Client: What surface does this nanobody cover on its target, the DUF192 domain-containing protein from Candidatus Pacearchaeota archaeon?

The target sequence is: MVIFKFRHKSAEFSLNVFECKTILQKASGLMFRRKSGSLLFHFKKYTREPIHSFFCVPFLAIWFCDEKIVDFRYVKPWQLSVRSRKKFNKLLEIPNTDEKFAFFLDKFRKI

The starting nanobody is: EVQLVESGGGVVQPGGSLRLSCVASRINFRLSTMAWYRQTPGNQRDWLATIFRAGDTQYADSVKGRFTVSRDNAKNTVYLQMNSLRPEDTALYYCRDSVRGYWGQGTLVTVSS

In silico complex, binder last:
């Protein structure tokens, strides 16, 4: 696991993540993980590929284009297709089993 | 009933230091996530710092490097050490149990010549 840092709303946040770089790691994601920390997915190309939440706990999805957040969503289980509004090359998934889930959910909700 | 009581506010000159305390009762403090906020009249409360149960911390840019949050689980107390204080730090400072959403009453900090 590594520390991932990113900026949002005039603060730098940090979070321990497991980096998912292989095709197998990307395909499995949070599936069948009843107790998981946060996952960071790296993509070689900019993409708008959807994600699904089958067999996943609830999670906060944050999409990045390089260093910039381009979209975020609270994702309920059993969603067929969840898409970022813009192209991205990194995806952070913070599951509700991460102790910092509530903290980040609060920082990413609309006023 | 959960109670959060802030103390340590006061009047201090620019460049000065102040240490705030917040004593929590009737919560499982060891498992809590505690935060400090501040509020000026007519504005929403601004988040400043959070300390998680493992002792790791996160800070807003406005206070990073000047303020330090810490906890003493034996005393059910969270602290905010404020250094290099500026007039714009003048505010009512609140402690919060972020998990349960409880707030303290606040302690006033005035930074003035």
């Amino acid at each position: 696991m590594v520390i991932f840092k990113f900026r949002h709303k005039s603060a730098e946040f940090s979070l321990n993540v497991f980096e998912c770089k292989t095709i197998l790691q990307k395909a499995s994601g949070l599936m069948f993980r009843r107790k998981s920390g946060s996952l960071l997915f790296h993509f070689k190309k900019y993409t708008r590929e959807p994600i699904h939440s089958f067999f996943c706990v609830p999670f906060l999805a944050i999409w990045f284009c390089d260093e910039k957040i381009v979209d975020f969503r609270y994702v309920k289980p059993w969603q067929l297709s969840v898409r970022s509004r813009k192209k991205f090359n990194k995806l952070l998934e913070i599951p509700n089993t991460d102790e910092k889930f509530a903290f980040f959910l609060d920082k990413f909700r609309k006023i | 009933e959960v109670q959060l009581v802030e103390s340590g506010g006061g009047v201090v000159q620019p460049g000065g230091s102040l240490r705030l305390s917040c004593v929590a009762s009737r919560i499982n403090f060891r498992l809590s996530t505690m935060a400090w906020y501040r509020q000026t009249p007519g504005n929403q409360r601004d988040w400043l710092a959070t300390i998680f149960r493992a002792g790791d911390t996160q800070y807003a840019d406005s206070v990073k490097g000047r303020f330090t949050v810490s906890r003493d689980n034996a005393k059910n107390t969270v602290y905010l050490q404020m250094n290099s204080l500026r007039p714009e730090d003048t505010a009512l400072y609140y402690c919060r149990d972020s998990v349960r959403g409880y707030w303290g009453q606040g302690t006033l900090v005035t930074v003035s010549s």

Consultant: It covers a patch of strand and helix, where target Phe13 and Phe103 form a hydrophobic center bordered by charged residues. Numbering is sequential along each chain, with no antibody scheme. The binder's CDR2 loop supplies many contacts. From its framework, Trp47 rests against both phenylalanines, while Asp61 and Lys64 pair with target Arg7 and Glu12, respectively. All structures and binding effects here are computed, not measured.

Client: What does D56N do in CDR2?

Consultant: It is predicted to bind far worse than the start. Binder Asp56 forms a salt bridge with target Lys100, though it also sits near the like-charged Glu99. Asparagine has a similar shape without the charge, suggesting that the attraction outweighs the repulsion. The variant has no reliable placement, so its contacts are unknown.

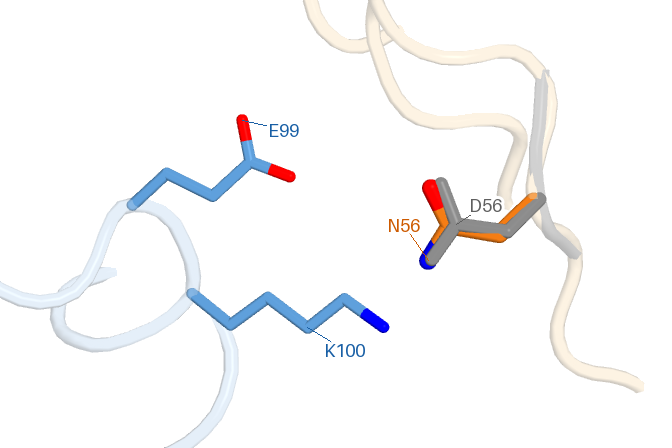
D56N is overlaid on the earlier pose, with the old side chain gray, the new one orange, and target Glu99 and Lys100 blue. Each close-up shows one of several predicted models, with close polar atoms joined by dashes; the discussion ignores those that don't recur across predictions.

Client: And F52G/D56Y?

Consultant: The modelled interaction gets much weaker, with no dependable pose. Phe52 in CDR2 normally lies against target Lys100 and Phe103. Glycine removes that ring while tyrosine removes Asp56's charge, and either loss could be responsible.

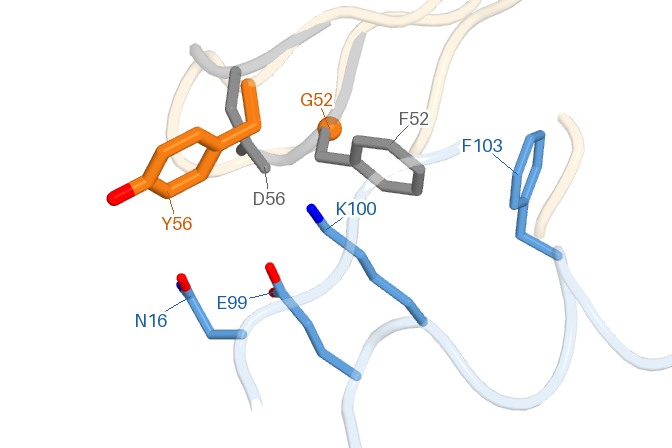
F52G/D56Y is overlaid on the earlier pose near target Glu99, Lys100 and Phe103.

Client: How does Q58L fare, in the same loop?

Consultant: The calculation strongly disfavors it. Binder Gln58 touches target Phe13 and Phe103 and hydrogen-bonds to the backbone of Ser14. Leucine's branched, nonpolar side chain may fit poorly or disturb that bond, but its placement is too uncertain to tell.

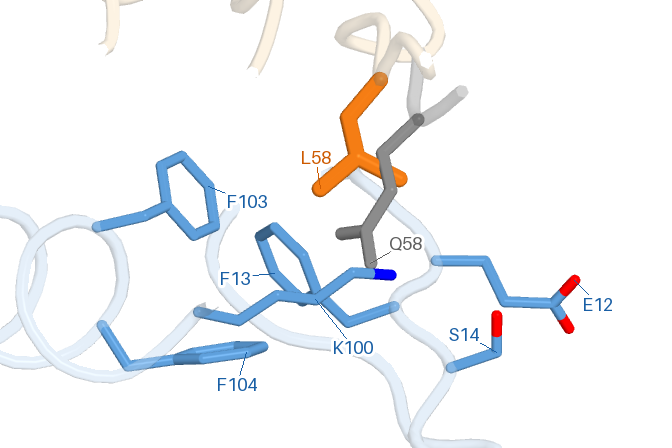
Q58L is shown with target Phe13, Ser14 and Phe103.

Client: What about D56T/Y59F?

Consultant: The predicted effect is strongly negative, and no clear pose emerges. Threonine cannot keep the salt bridge to target Lys100. Tyr59 in CDR2 only grazes target Ala11 and Glu12, so the lost charge is the likelier cause, though the changes are not separated.

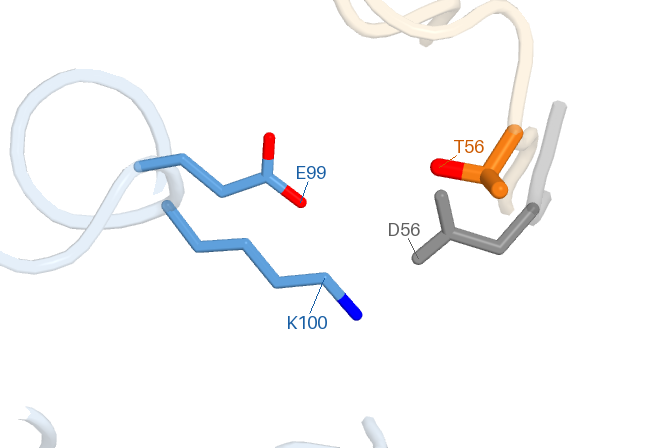
D56T appears beside target Glu99 and Lys100.

Client: What comes of F52W/Q58I?

Consultant: This pair is predicted to bind much worse, and its position is unresolved. Tryptophan enlarges the ring facing target Lys100 and Phe103, while isoleucine, like leucine, puts a branched aliphatic group where glutamine meets target Ser14. That resemblance casts suspicion on Q58I without proving it responsible.

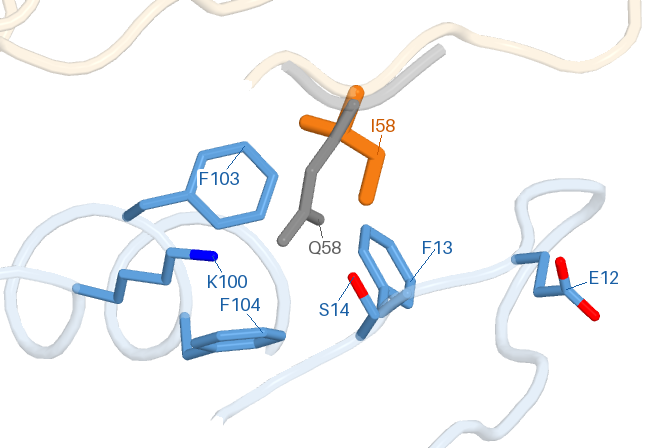
Q58I is drawn with target Phe13, Ser14 and Phe103.

Client: And D56P/Y59R?

Consultant: By the model, this variant is much less likely to bind. Proline removes the charge facing target Lys100 and constrains the backbone, while arginine adds a positive charge at the interface edge. Without a trustworthy pose, their roles remain unclear.

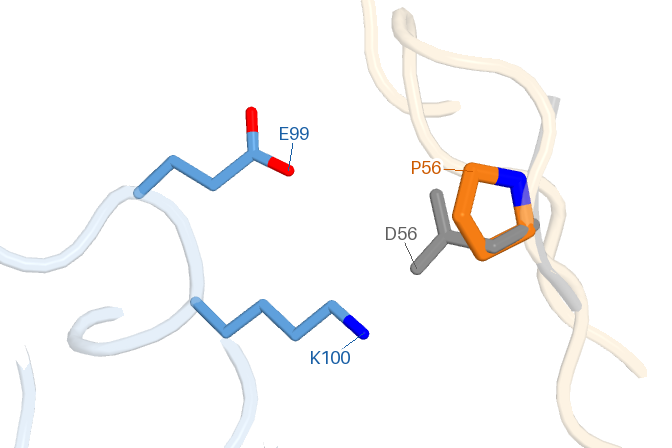
D56P is laid onto the earlier pose beside target Glu99 and Lys100.

Client: What happens with T50K/R53F, both in CDR2?

Consultant: The modelled interaction weakens greatly, leaving no settled arrangement. Binder Thr50 touches target Phe103, probably a poor neighbor for a long, charged lysine. Phenylalanine also cannot reproduce the salt bridge from binder Arg53 to target Glu99. Both changes could contribute.

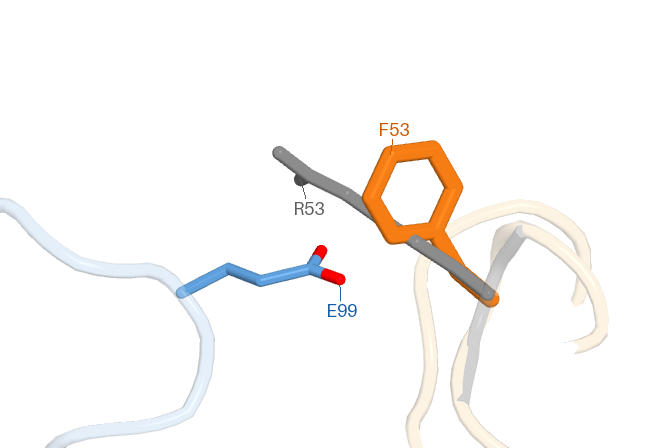
R53F is superimposed on the earlier pose near target Glu99.

Client: How about F52I/Y59N?

Consultant: It is heavily disfavored by the calculation and cannot be placed reliably. Isoleucine may cover target Lys100 and Phe103 less well than a flat ring does, though replacing the binder's peripheral Tyr59 could also matter.

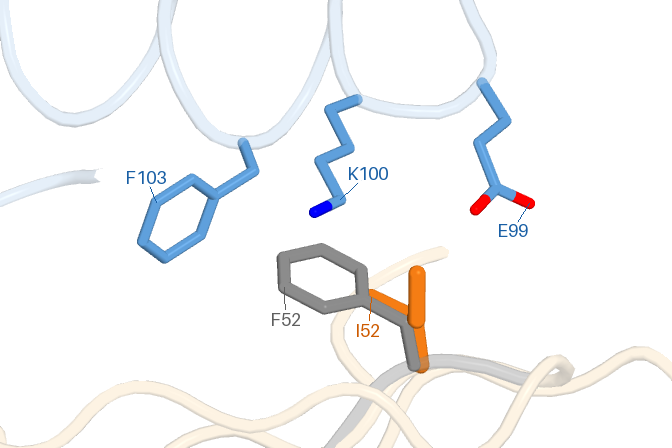
F52I is overlaid on the earlier pose with target Glu99, Lys100 and Phe103.

Client: What does T50V/F52W give?

Consultant: It is predicted to bind better and replaces the start as the running best. Binder Val50 still touches target Phe103, and Trp52 keeps the contacts with target Lys100 and Phe103. Valine swaps threonine's hydroxyl for a methyl, which may suit that nonpolar neighbor, but this pair alone cannot assign credit. Elsewhere, binder Trp47 reaches target Ala11 and binder Ser98 reaches Phe103, while Gln58 leaves Phe103 and Lys64 loses its salt bridge.

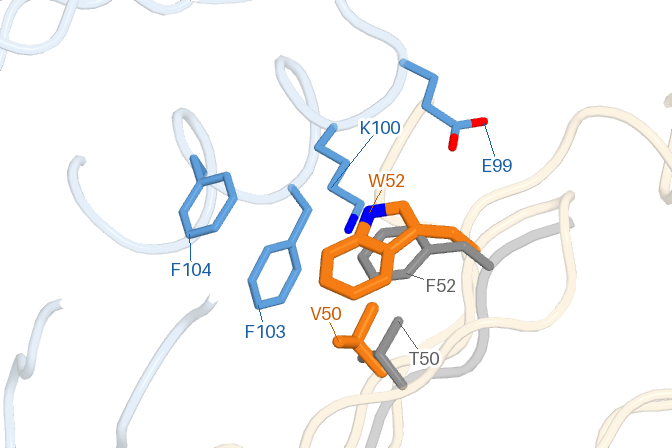
T50V/F52W is shown among target Glu99, Lys100, Phe103 and Phe104.

Client: And adding A54G to that?

Consultant: Predicted binding is about the same, so the running best keeps alanine. Either residue at this CDR2 position only brushes target Glu99, so the methyl probably contributes little. Binder Gln58 gains a hydrogen bond to target Ser14 without evident benefit.

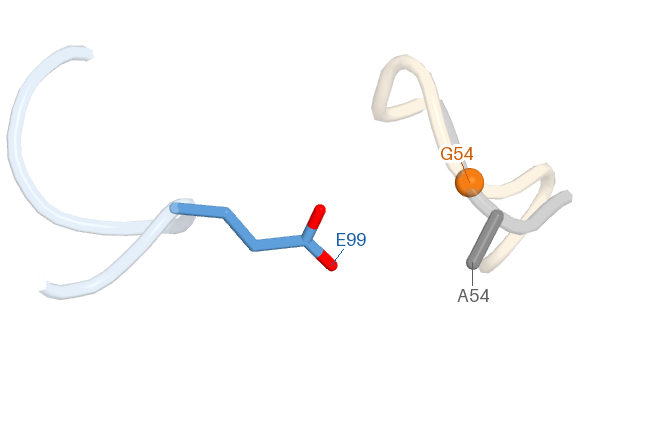
A54G appears next to target Glu99.

Client: What about R53P/R96Y, which reaches into CDR3?

Consultant: The predicted effect is negative and large, with no credible pose. In the running best, binder Arg53 pairs with target Glu99, and Arg96 in CDR3 pairs with target Asp106. Removing both positive charges plausibly costs those attractions, and proline may also distort CDR2.

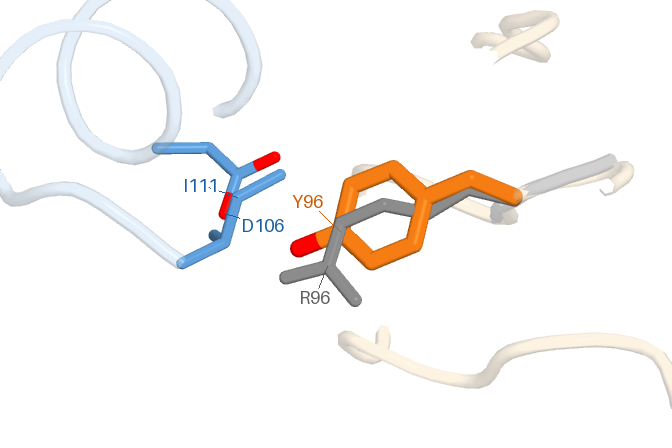
R96Y is laid onto the earlier pose near target Asp106 and Ile111.

Client: How does V50M do?

Consultant: It makes binding far less likely, by the model. Methionine is nonpolar like valine but longer, so the space against target Phe103 may only accommodate a compact side chain. The pose is too uncertain to confirm crowding.

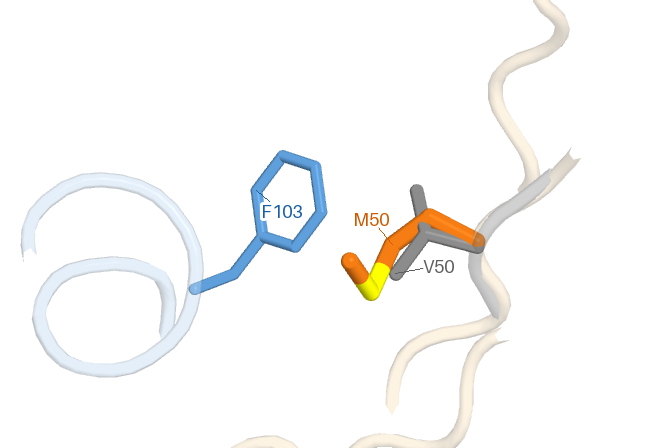
V50M is superimposed on the earlier pose beside target Phe103.

Client: And W52F, restoring the original residue?

Consultant: The modelled interaction gets stronger, making this the running best. Both rings lie against target Lys100 and Phe103, so the contacts do not explain the preference. T50V is now the only difference from the start, which isolates valine as helpful and suggests that the earlier gain comes despite the tryptophan.

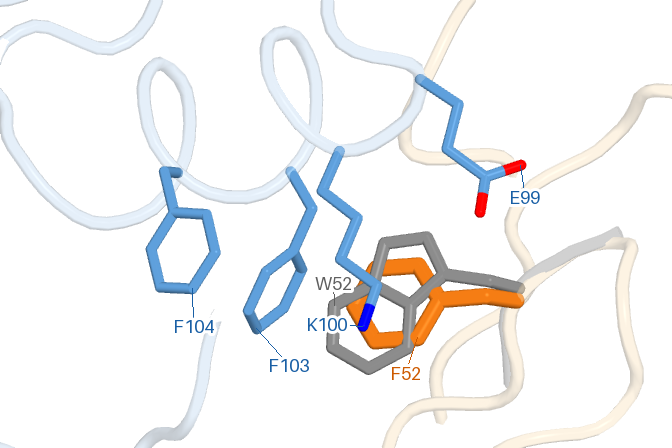
W52F is drawn with target Glu99, Lys100, Phe103 and Phe104.

Client: What follows from R53K/R96E?

Consultant: This variant is predicted to bind worse. Binder Lys53 preserves the contact and salt bridge with target Glu99, but Glu96 turns an attraction to target Asp106 into a meeting of like charges. That reversal is the likelier cause, although it is not isolated. A new hydrogen bond from binder Tyr37 to target Lys107 apparently does not compensate.

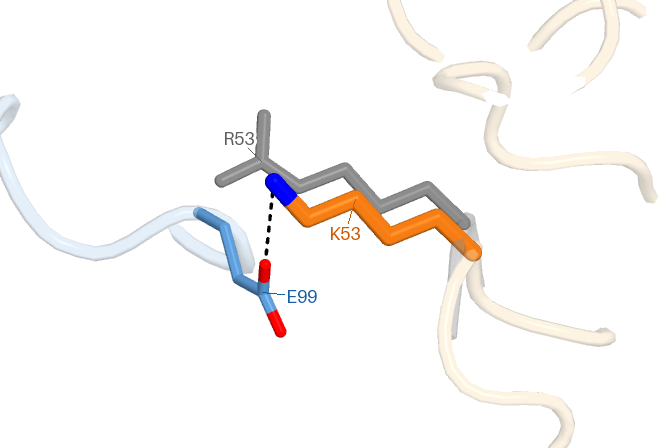
R53K is shown facing target Glu99.

Client: And R53W alone?

Consultant: The calculation disfavors it sharply and yields no dependable placement. Tryptophan replaces a flexible, positive side chain with a bulky, neutral one, which probably suits the acidic target Glu99 poorly.

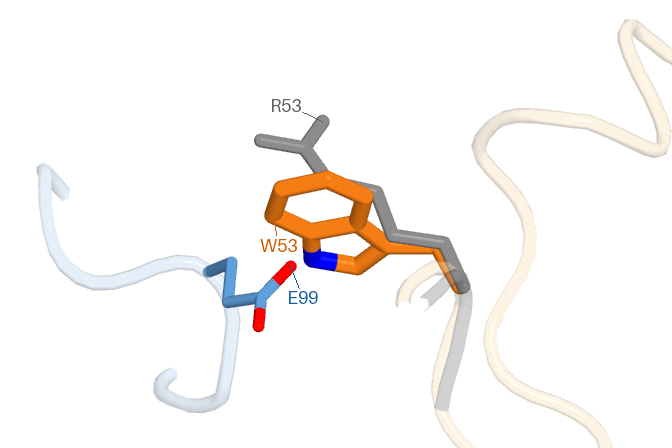
R53W is overlaid on the earlier pose beside target Glu99.

Client: What about F52R/R96S?

Consultant: Modelled binding is much weaker, and the new contacts cannot be established. Arginine would bring a positive charge near target Lys100 in place of the aromatic ring, while serine gives up the salt bridge to target Asp106. Either could hurt.

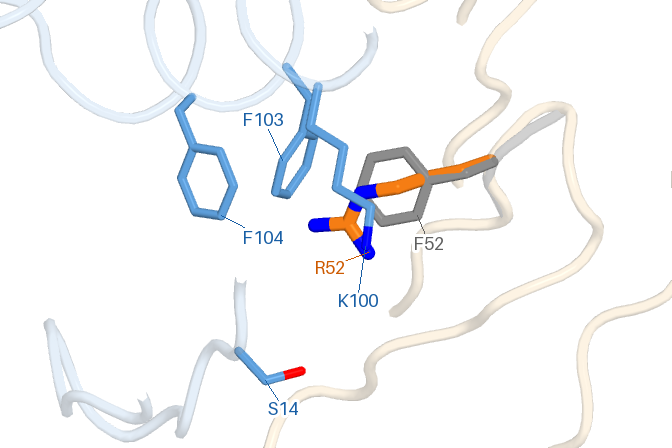
F52R is laid onto the earlier pose among target Ser14, Lys100, Phe103 and Phe104.

Client: How does A54S/Q58W fare?

Consultant: The predicted effect is positive, and both changes join T50V in the running best. Binder Trp58 retains glutamine's contact with target Phe13 and the hydrogen bond to the Ser14 backbone, while also spreading across Ser14, Lys100, Phe103 and Phe104. Binder Ser54 hydrogen-bonds to target Glu99 through both side chain and backbone, where alanine has no steady contact. Broader packing and added hydrogen bonds may both help, but neither change is tested alone.

Nearby, binder Phe52 now touches Glu99, and Arg53 trades its salt bridge to that residue for a backbone hydrogen bond. Binder Tyr37 and Trp47 lose contacts with target Asp106 and Lys107, respectively.

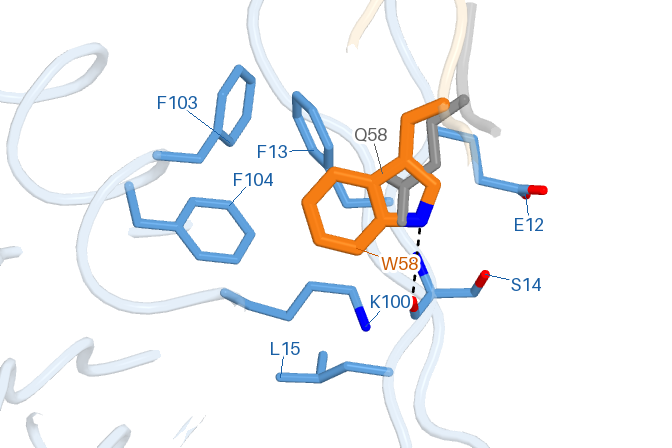
Q58W appears with target Phe13, Ser14, Lys100, Phe103 and Phe104.

Client: What does F52T do on that background?

Consultant: It is predicted to bind far worse. Phenylalanine presses against target Glu99, Lys100 and Phe103, whereas threonine only skims the first two. Binder Arg53 also loses its backbone hydrogen bond. Although binder Trp47 and Asp56 gain some packing, this single change suggests that the ring's coverage is hard to replace.

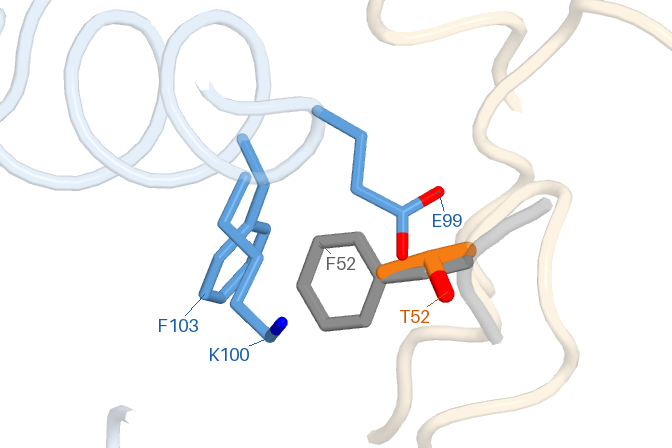
F52T is shown beside target Glu99, Lys100 and Phe103.

Client: And F52Q/S98N?

Consultant: By the model, binding becomes much less likely, with no well-defined pose. Glutamine removes the same aromatic ring. Ser98 in CDR3 makes only glancing contact with target Ala102, Phe103 and Asp106, so F52Q is the stronger suspect, though asparagine may contribute.

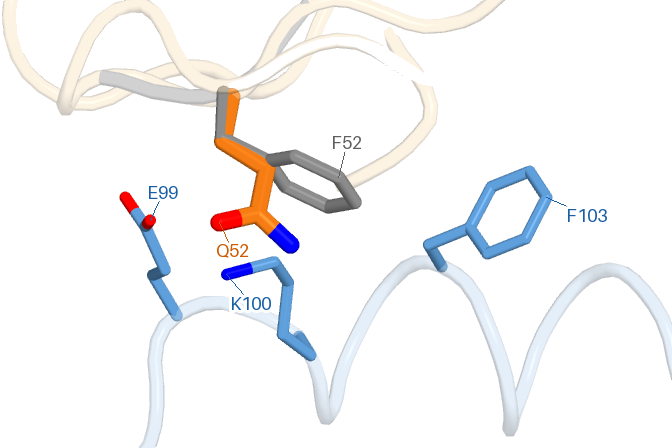
F52Q is superimposed on the earlier pose near target Glu99, Lys100 and Phe103.

Client: Which design comes out best overall?

Consultant: The one carrying T50V/A54S/Q58W. It is predicted to bind far better than the start, and its interface is modelled with confidence.

Its sequence is: EVQLVESGGGVVQPGGSLRLSCVASRINFRLSTMAWYRQTPGNQRDWLAVIFRSGDTWYADSVKGRFTVSRDNAKNTVYLQMNSLRPEDTALYYCRDSVRGYWGQGTLVTVSS

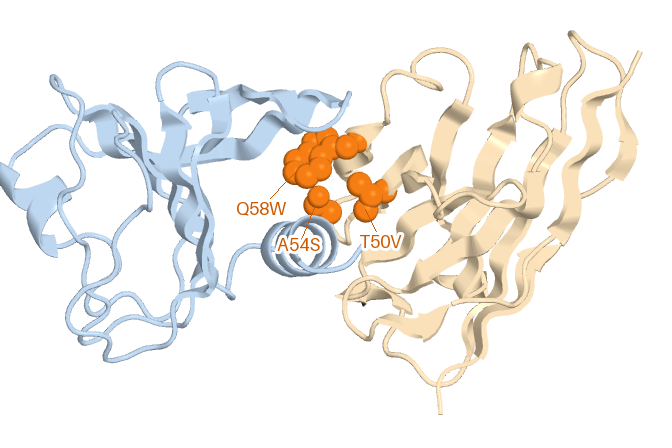
The whole final complex shows the target in pale blue and the binder in pale orange, with the T50V/A54S/Q58W side chains as orange spheres.

Client: So what does this target want from a binder?

Consultant: The predictions favor closely fitted nonpolar cover over target Phe13 and Phe103. On the binder, that means a compact valine at 50, an aromatic ring at 52, preferably phenylalanine, and a broad tryptophan at 58, which is supported only together with Ser54. Framework Trp47 completes this center.

Around it, they favor complementary polar groups: negative Asp56 for target Lys100, positive Arg96 for target Asp106, and Arg53 with hydrogen-bonding Ser54 for target Glu99. The evidence for Arg96 comes only from paired changes. Binder Asp61 also holds target Arg7 and Ser10, though, like Trp47, it is never varied.

The predictions argue against long side chains at 50, nonaromatic ones at 52, bulky aromatics at 53, branched aliphatics at 58, neutralizing 56, and removing or reversing the charge at 96. Extra hydrophobicity appears to help only where its shape fits the surface.